# A nanobody against a GyrI-like domain-containing protein

The target was a GyrI-like domain-containing protein from unclassified Oceanotoga.

Target sequence: MNMSPKFVRLESFNVLGFRYFGKNENNEISDLWTKFHLEIKKYKEFINKDKIGLCSKANINGDFEYICGIILNEEEKIDLKNMVSKKVISNDYIVFKHVGKVEKLDKTYEEIKKWFINSKVNFDDDYDFEYYGKGYKNDEDDSVIYIYYPIKNEDVLD

Starting nanobody, numbered sequentially: QVQLVQSGGGLVQAGGSLRLSCAASVRSLSGVSLGWYRQAPGKQRELVADITYDGSTDYADSGKGRFTISRDNAKNTVYLQMNRLKPEDTAVYYCHAFGRYRRRINAWGQGTQVTVSS

A model of the two together, with the target as the first chain:
């Protein structure tokens, strides 16, 4: 499948949600999302906010940080018990579109990998994230998830 | 970081065979895709074969029908069987382990030289 990613600049934002650190060998990230959805529905002002899955680069032991949460602008400084807040700085991204059920995300990530290997785009592998916005339809075949990879401004097009 | 240790390779005459191995330092290959890439001098790294997390295989045209990728989940190892080798198969071969959704892995092996003499 040929992908047609787009280049986007985002201003900084905050992620408020639940944090996991580990290898995800026992579906811990899936469990994290389940716990998060149960908690966030207690707050009517937040239940319909767009969701994000923020994933760090794995360390030398293969452990990585994952935060599932809602997106807040910089002015929204909200602390909830048992949740963490993490700032994502202003950055440029290459954005890939996933169409389909969540269970097919691994296939989309395989295609993204192939795209990068065949391209000269340099990305900053410090983090990436899944964006669950208005097109996300709870695991429907036409559901949309956007996947953001930060890129180096000076090397966007080699 | 996950380590990939490659073995096999070397010098072989055209028409010969080699088997490359790559062992991954993981508890399980569940959710992990594995692949073989090669890079000849002055050329870009190119796909040779991969076997995705669900067992699907994909082969580049240059080796299709001659090369076979397989994996041994008990040994966390991927293999590339290369038959009827040609001088144009001469390259450094790299294994690659990848996972994102269920596993966070993006690792390359150290590379092994394959040289096919005419």
């Amino acid at each position: 499948m040929n992908m047609s990613p787009k280049f986007v600049r985002l201003e900084s934002f905050n992620v408020l949600g639940f944090r996991y650190f580990g290898k995800n060998e026992n579906n811990e990230i899936s469990d994290l999302w389940t716990k998060f959805h149960l908690e966030i529905k207690k707050y009517k002002e937040f239940i319909n906010k767009d969701k994000i899955g923020l994933c760090s680069k794995a360390n030398i032991n293969g452990d990585f940080e994952y935060i599932c949460g809602i997106i807040l602008n910089e002015e929204e400084k909200i602390d909830l018990k048992n949740m963490v807040s993490k700032k994502v700085i202003s950055n440029d991204y290459i954005v890939f579109k996933h169409v389909g059920k969540v269970e097919k995300l691994d296939k989309t990530y395989e295609e993204i990998k192939k795209w990068f290997i065949n391209s000269k785009v340099n990305f900053d592998d410090d983090y990436d994230f899944e964006y669950y916005g208005k097109g996300y339809k709870n695991d429907e075949d036409d559901s949309v998830i956007y996947i953001y990879y930060p890129i180096k401004n000076e090397d966007v097009l080699d | 970081q996950v380590q990939l240790v490659q073995s096999g390779g070397g010098l072989v005459q055209a028409g010969g065979s080699l088997r490359l191995s790559c062992a991954a330092s993981v508890r399980s290959l569940s959710g992990v895709s594995l692949g073989w890439y090669r890079q000849a001098p002055g050329k870009q790294r190119e796909l040779v074969a991969d076997i995705t997390y669900d067992g699907s295989t994909d082969y580049a045209d240059s080796g299709k029908g001659r090369f076979t990728i397989s994996r041994d989940n008990a040994k966390n190892t991927v293999y590339l069987q290369m038959n009827r080798l040609k001088p144009e198969d001469t390259a450094v071969y790299y294994c690659h382990a990848f996972g994102r959704y269920r596993r966070r892995i993006n690792a390359w092996g150290q590379g092994t030289q394959v040289t096919v003499s005419s």

All structures and effects on binding here came from computational prediction, and none was measured.

## CDR3 and the target helix

The first mutant combined F98->E and Y101->N. Binder F98 had packed against target Y109, E110 and K113, and Y101 against target V102, L105, D106 and Y109. Carrying both, the binder was predicted to attach far less firmly. No reliable pose emerged. Burying a carboxylate near E110 may have been costly, but the substitutions were not tested separately.

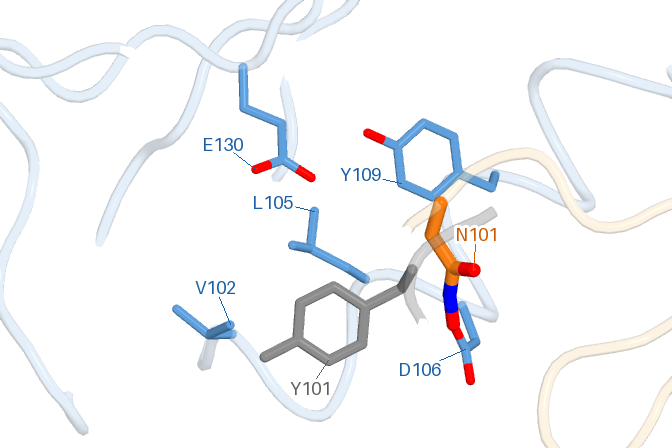
Y101->N with target L105, D106 and Y109, showing the old side chain in gray, the new one in orange and target residues in blue. Dashes in these pictures mark polar contacts in a single prediction; the text counts only contacts that most of the models share.

R103->G removed a side chain that only grazed target K23 and E25. Its effect on binding was evaluated, and the prediction was favorable, making it the running best. Glycine lay lightly against target C55, S56, A58 and F64. Binder Q3, T52 and H96 gained packing, while D50 and D58 lost salt bridges to target K114. Glycine's small size and flexibility probably let the loop settle differently.

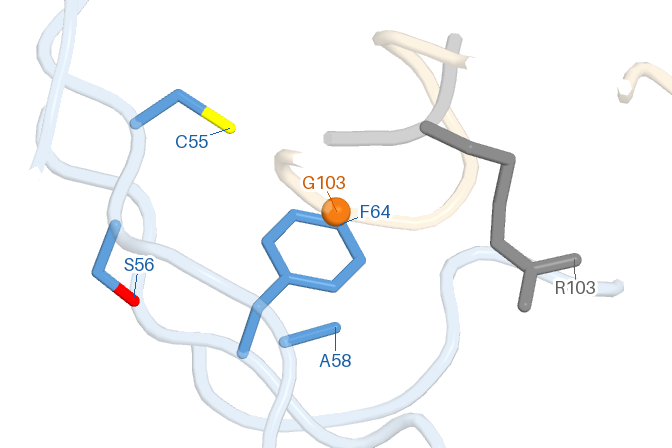
R103->G with target C55, S56, A58 and F64, the old binder overlaid on the new pose.

R100->Y replaced an arginine that packed on target C55, Y109 and E130, hydrogen-bonded to Y109 and formed salt bridges with D128 and E130. The binder ended up binding far worse in the prediction. Its placement was uncertain, likely because a neutral ring could not pair with the acids.

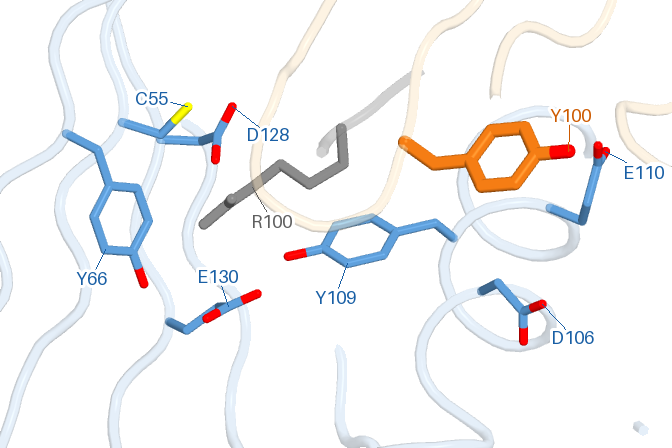
R100->Y with target C55, Y109, D128 and E130.

## CDR2

Y53->N removed a ring resting on target D106. For binding, it was predicted to be strongly detrimental. Asparagine made no consistent contact, and binder H96 lost target I117, although S33 gained contacts with target K113. The shorter side chain probably could not cover the helix surface.

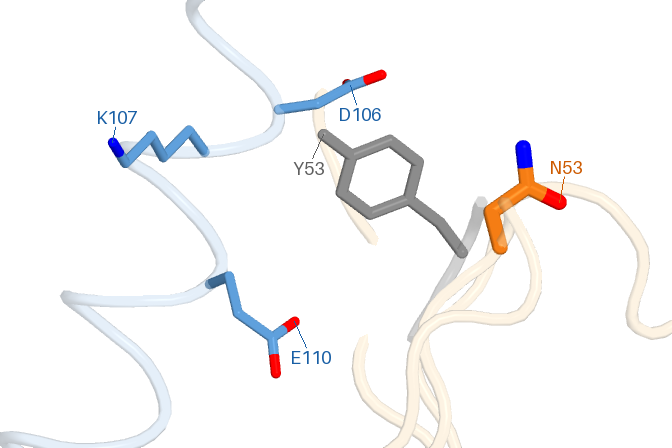
Y53->N with target D106, K107 and E110.

## The CDR3 tip

Y101->S replaced a tyrosine that by then packed on target L105 and Y109 and hydrogen-bonded to E130, with its backbone bonded to N24. Carrying it, the binder was expected to attach more firmly, and this became the running best. Serine kept only the backbone bond, but binder R102 gained packing on target E25, and R104 a hydrogen bond to the backbone of target Y127. Losing the ring may have let these neighbors fit better.

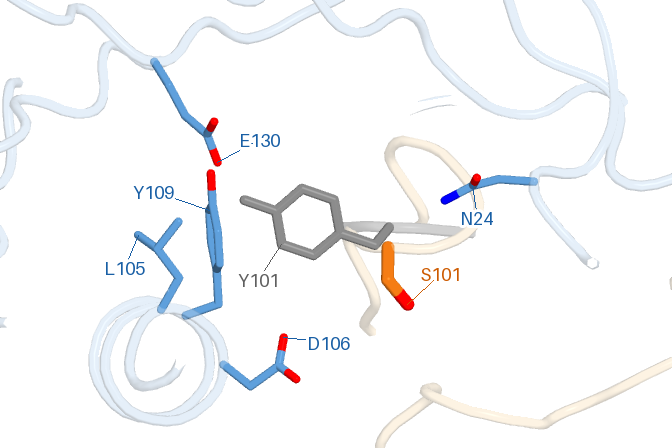
Y101->S with target N24, L105, Y109 and E130.

R102->G removed an arginine that packed on target N24 and E25 and hydrogen-bonded to the N24 backbone. The computed verdict on binding was strongly unfavorable. Glycine merely brushed target K23, G62 and F64, and binder R104 exchanged some contacts. The long, positive side chain had probably steadied the tip against the loop carrying E25.

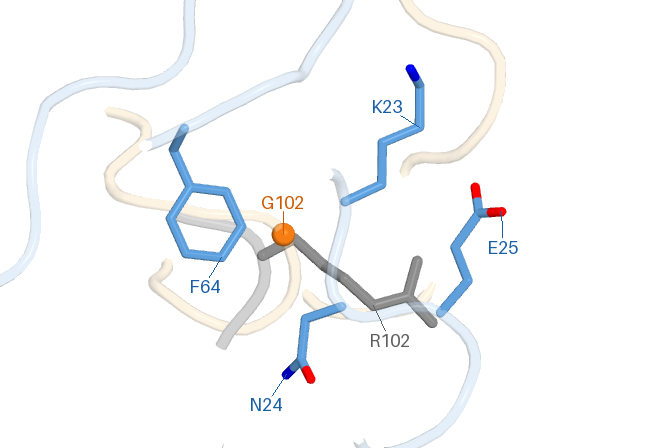
R102->G with target K23, N24, E25 and F64.

R104->K altered a well-connected residue. The arginine formed salt bridges with target D125 and D128, bonded to the D124 and Y127 backbones, and packed on K57, F123 and Y149, while its own backbone paired with S56 and A58. The binder ended up with about the same predicted binding, and arginine was retained. Lysine kept the backbone pairing and D128 salt bridge and packed on D125 and Y127, suggesting that a long cation sufficed.

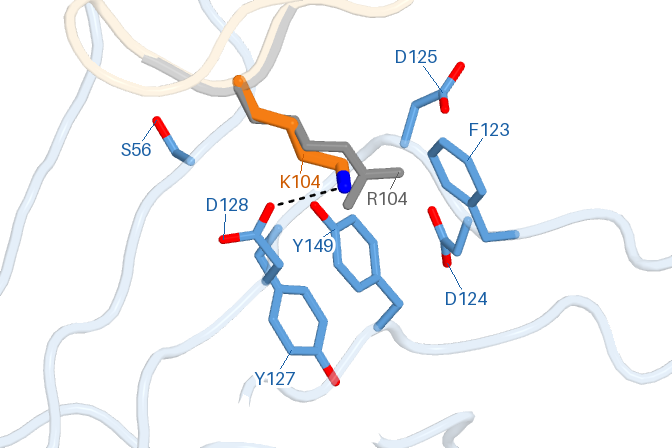
R104->K with target S56, D125, Y127 and D128.

## CDR3 along the target strands

R100->F replaced the arginine that bridged target D128 and E130 and touched C55 and Y109. For modelled binding, it was severely detrimental. No dependable pose was found. As with tyrosine, a ring presumably left the acids without a partner.

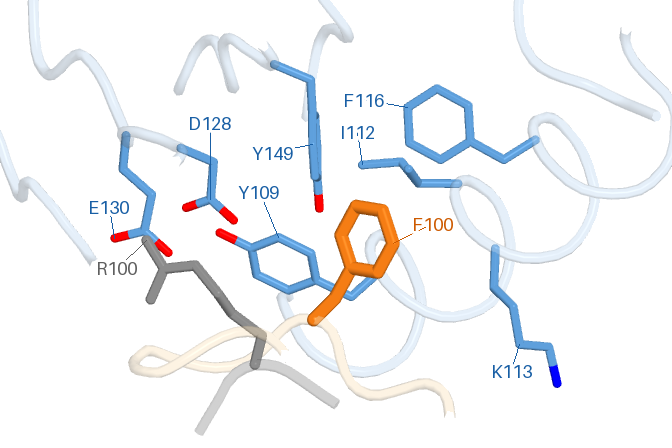
R100->F with target Y109, D128 and E130, the mutant overlaid on the earlier design's pose.

I105->L changed a binder residue that packed on target A58. Carrying it, the binder was predicted to hold much less firmly. Leucine had no stable target contact. Isoleucine's branching near the backbone may have supported the extended loop, but the lost contact alone hardly explained so large an effect.

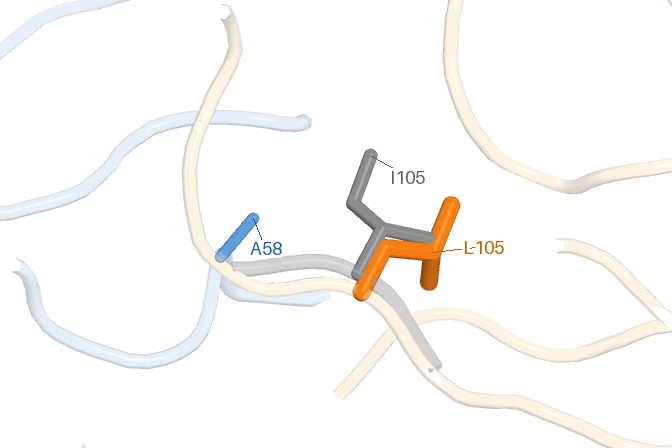
I105->L with target A58.

R100->W and G103->R were made together, replacing the partner of target D128 and E130 and the glycine lying by C55, S56, A58 and F64. The pair was evaluated, and the prediction for binding was strongly unfavorable. The pose was unresolved. Either could have contributed, since one removed the salt bridges and the other restored a side chain whose removal had helped.

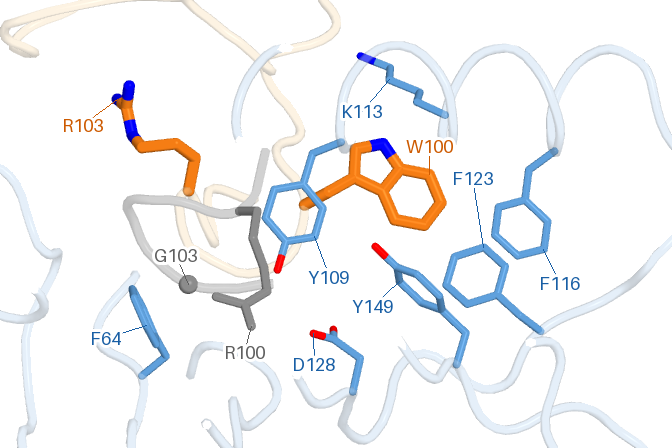
R100->W and G103->R with target F64, Y109, F123 and D128.

G103->S added a small side chain where glycine skimmed target C55, S56, A58 and F64. The binder ended up with far worse computed binding. It had no trustworthy pose, suggesting that the site lacked room even for serine or needed a backbone shape accessible to glycine.

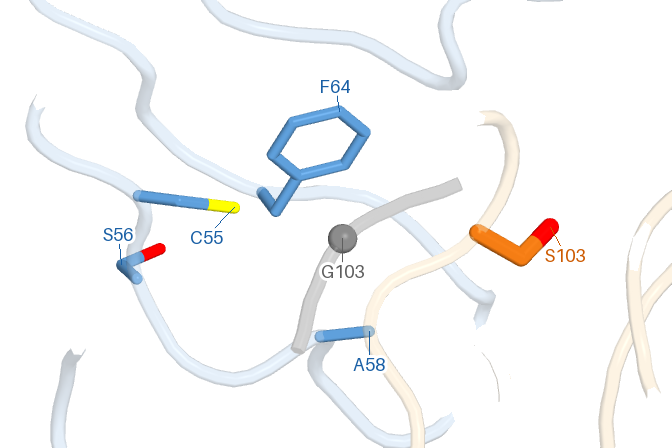
G103->S with target C55, S56, A58 and F64, the mutant overlaid on the earlier design's pose.

G103->F put a ring at the same lightly touching position. For binding, it was predicted to be highly detrimental. Again no convincing pose formed, and any hydrophobic benefit near target F64 was probably outweighed by crowding or backbone strain.

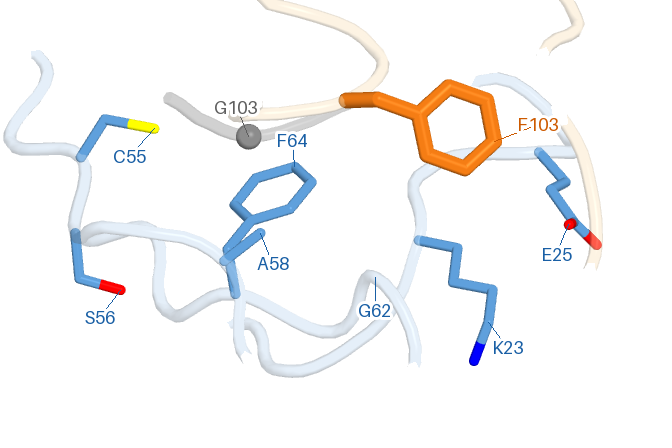
G103->F with target C55, S56, A58 and F64.

## CDR3 near target F123

N106->Y enlarged a binder residue that packed on target F123. Carrying it, the binder was expected to attach much more weakly. Tyrosine still touched F123, but binder Q1 lost target K57, S25 lost its bond to the I60 backbone, and R104 traded its D125 salt bridge for a backbone bond. The ring may have nudged the binder out of position.

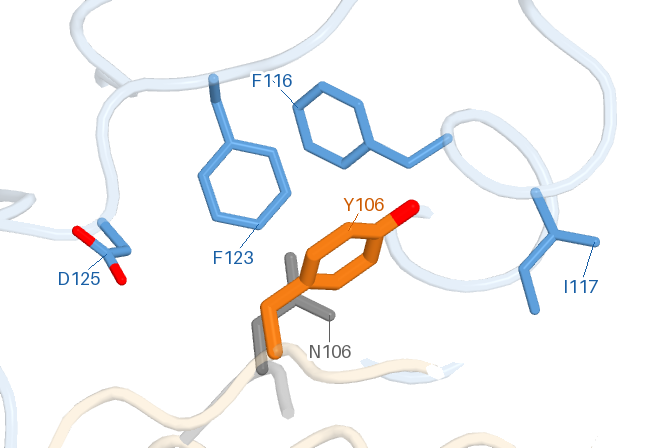
N106->Y with target F116, I117, F123 and D125.

F98->W and S101->R were combined. Binder F98 had packed on target Y109 and K113, and S101 had bonded to N24 through its backbone. The predicted effect on binding was favorable, and both entered the running best. Tryptophan packed on target I112, K113 and F123 and hydrogen-bonded to the Y109 backbone. Arginine kept the N24 bond and added a salt bridge to target D106. Both fuller packing and charge pairing could have helped, and neither was isolated.

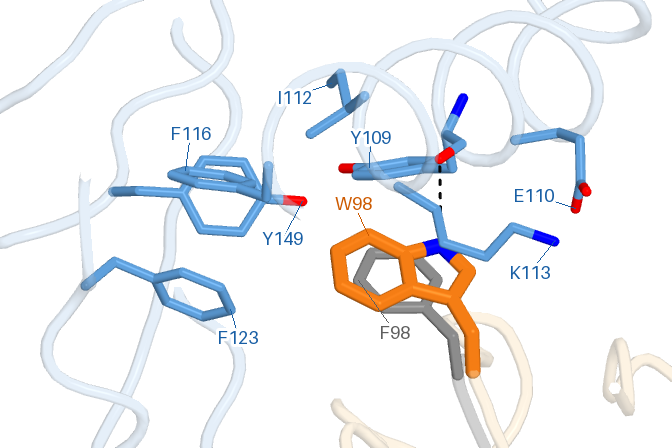
F98->W with target Y109, I112, K113 and F123.

## CDR3 and CDR1 at the acidic patches

G103->E placed an acid where glycine lay close to target C55, S56, A58 and F64. The binder ended up binding far worse in the model. Glutamate found no lasting contact, and binder R100 lost its C55 packing and Y109 hydrogen bond, though R101 and R104 gained packing. Once more, a side chain here seemed to displace the loop.

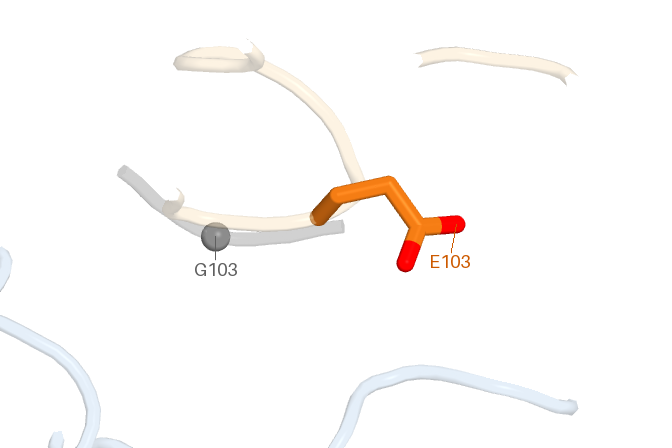
G103->E, with the old binder overlaid on the new pose.

S33->R and R104->Y were paired. Binder S33 had hydrogen-bonded to target E110, and R104 had bridged D128 and bonded to the D124, D125 and Y127 backbones. For predicted binding, the pair was strongly detrimental. No credible pose resulted. Crowding at position 33 or lost charge at 104 could each have been responsible.

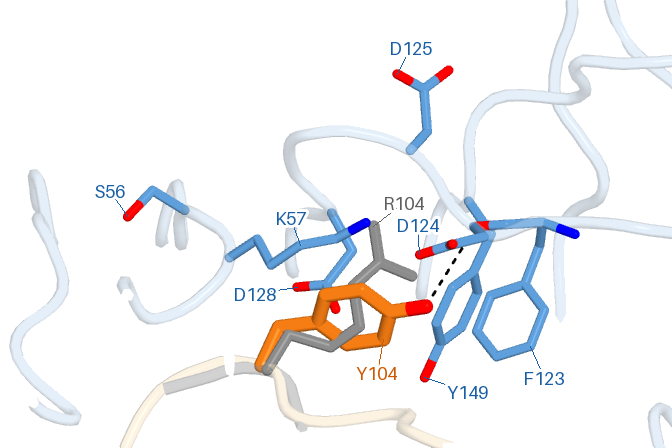
R104->Y with target F123, D124, D125 and D128.

R100->Q exchanged the arginine bridging target D128 and E130 for a neutral, polar residue. Carrying it, the binder was predicted to attach less firmly. Glutamine packed on target Y109 and hydrogen-bonded to Y149, but the salt bridges were gone. The loss was smaller than with the rings, suggesting that a flexible, polar shape mattered alongside charge.

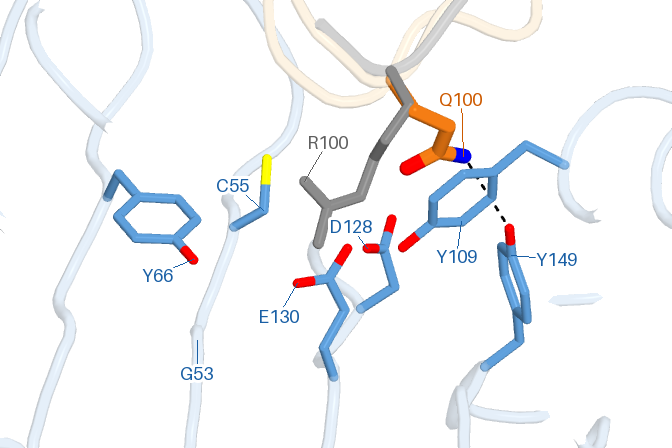
R100->Q with target Y109, D128, E130 and Y149.

R102->I replaced an arginine that by then packed on and formed a salt bridge with target E25. The computed call on binding was unfavorable. Isoleucine only grazed target K23, A58, G62 and F64, and binder W108 lost target I117. Like glycine, it offered no charge for E25, which probably explained the decline.

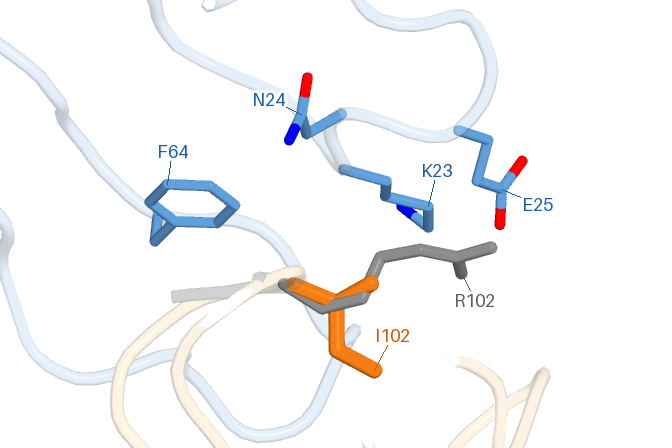
R102->I with target K23, N24, E25 and F64.

## The whole interface

The best design carried F98->W, Y101->R (by way of serine) and R103->G. It was predicted to bind far better than the starting nanobody, with a confidently modelled interface.

Final sequence: QVQLVQSGGGLVQAGGSLRLSCAASVRSLSGVSLGWYRQAPGKQRELVADITYDGSTDYADSGKGRFTISRDNAKNTVYLQMNRLKPEDTAVYYCHAWGRRRGRINAWGQGTQVTVSS

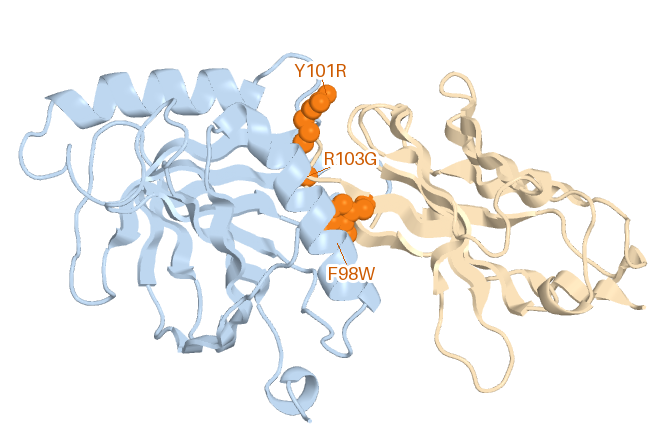
The final complex, with the target pale blue, the binder pale orange and side chains differing from the start as orange spheres.

The predictions favored a positive CDR3 matched to the target's acids. Binder position 100 called for arginine against target D128 and E130, position 102 for arginine against E25, and position 104 for arginine or lysine against D128, with its backbone paired to S56 and A58. Position 101 did well without its ring, as serine or, alongside W98, as arginine reaching target D106.

Along the target helix, the favored design placed W98 against I112 and K113, Y53 against D106 and K107, and S33 at E110, while framework Y37 and W108 covered I117. Glycine was preferred at binder position 103, isoleucine at 105 and asparagine at 106. The predictions argued against neutral residues at 100 and 102, especially rings at 100, and against every side chain tried at 103, asparagine at 53, leucine at 105 and tyrosine at 106.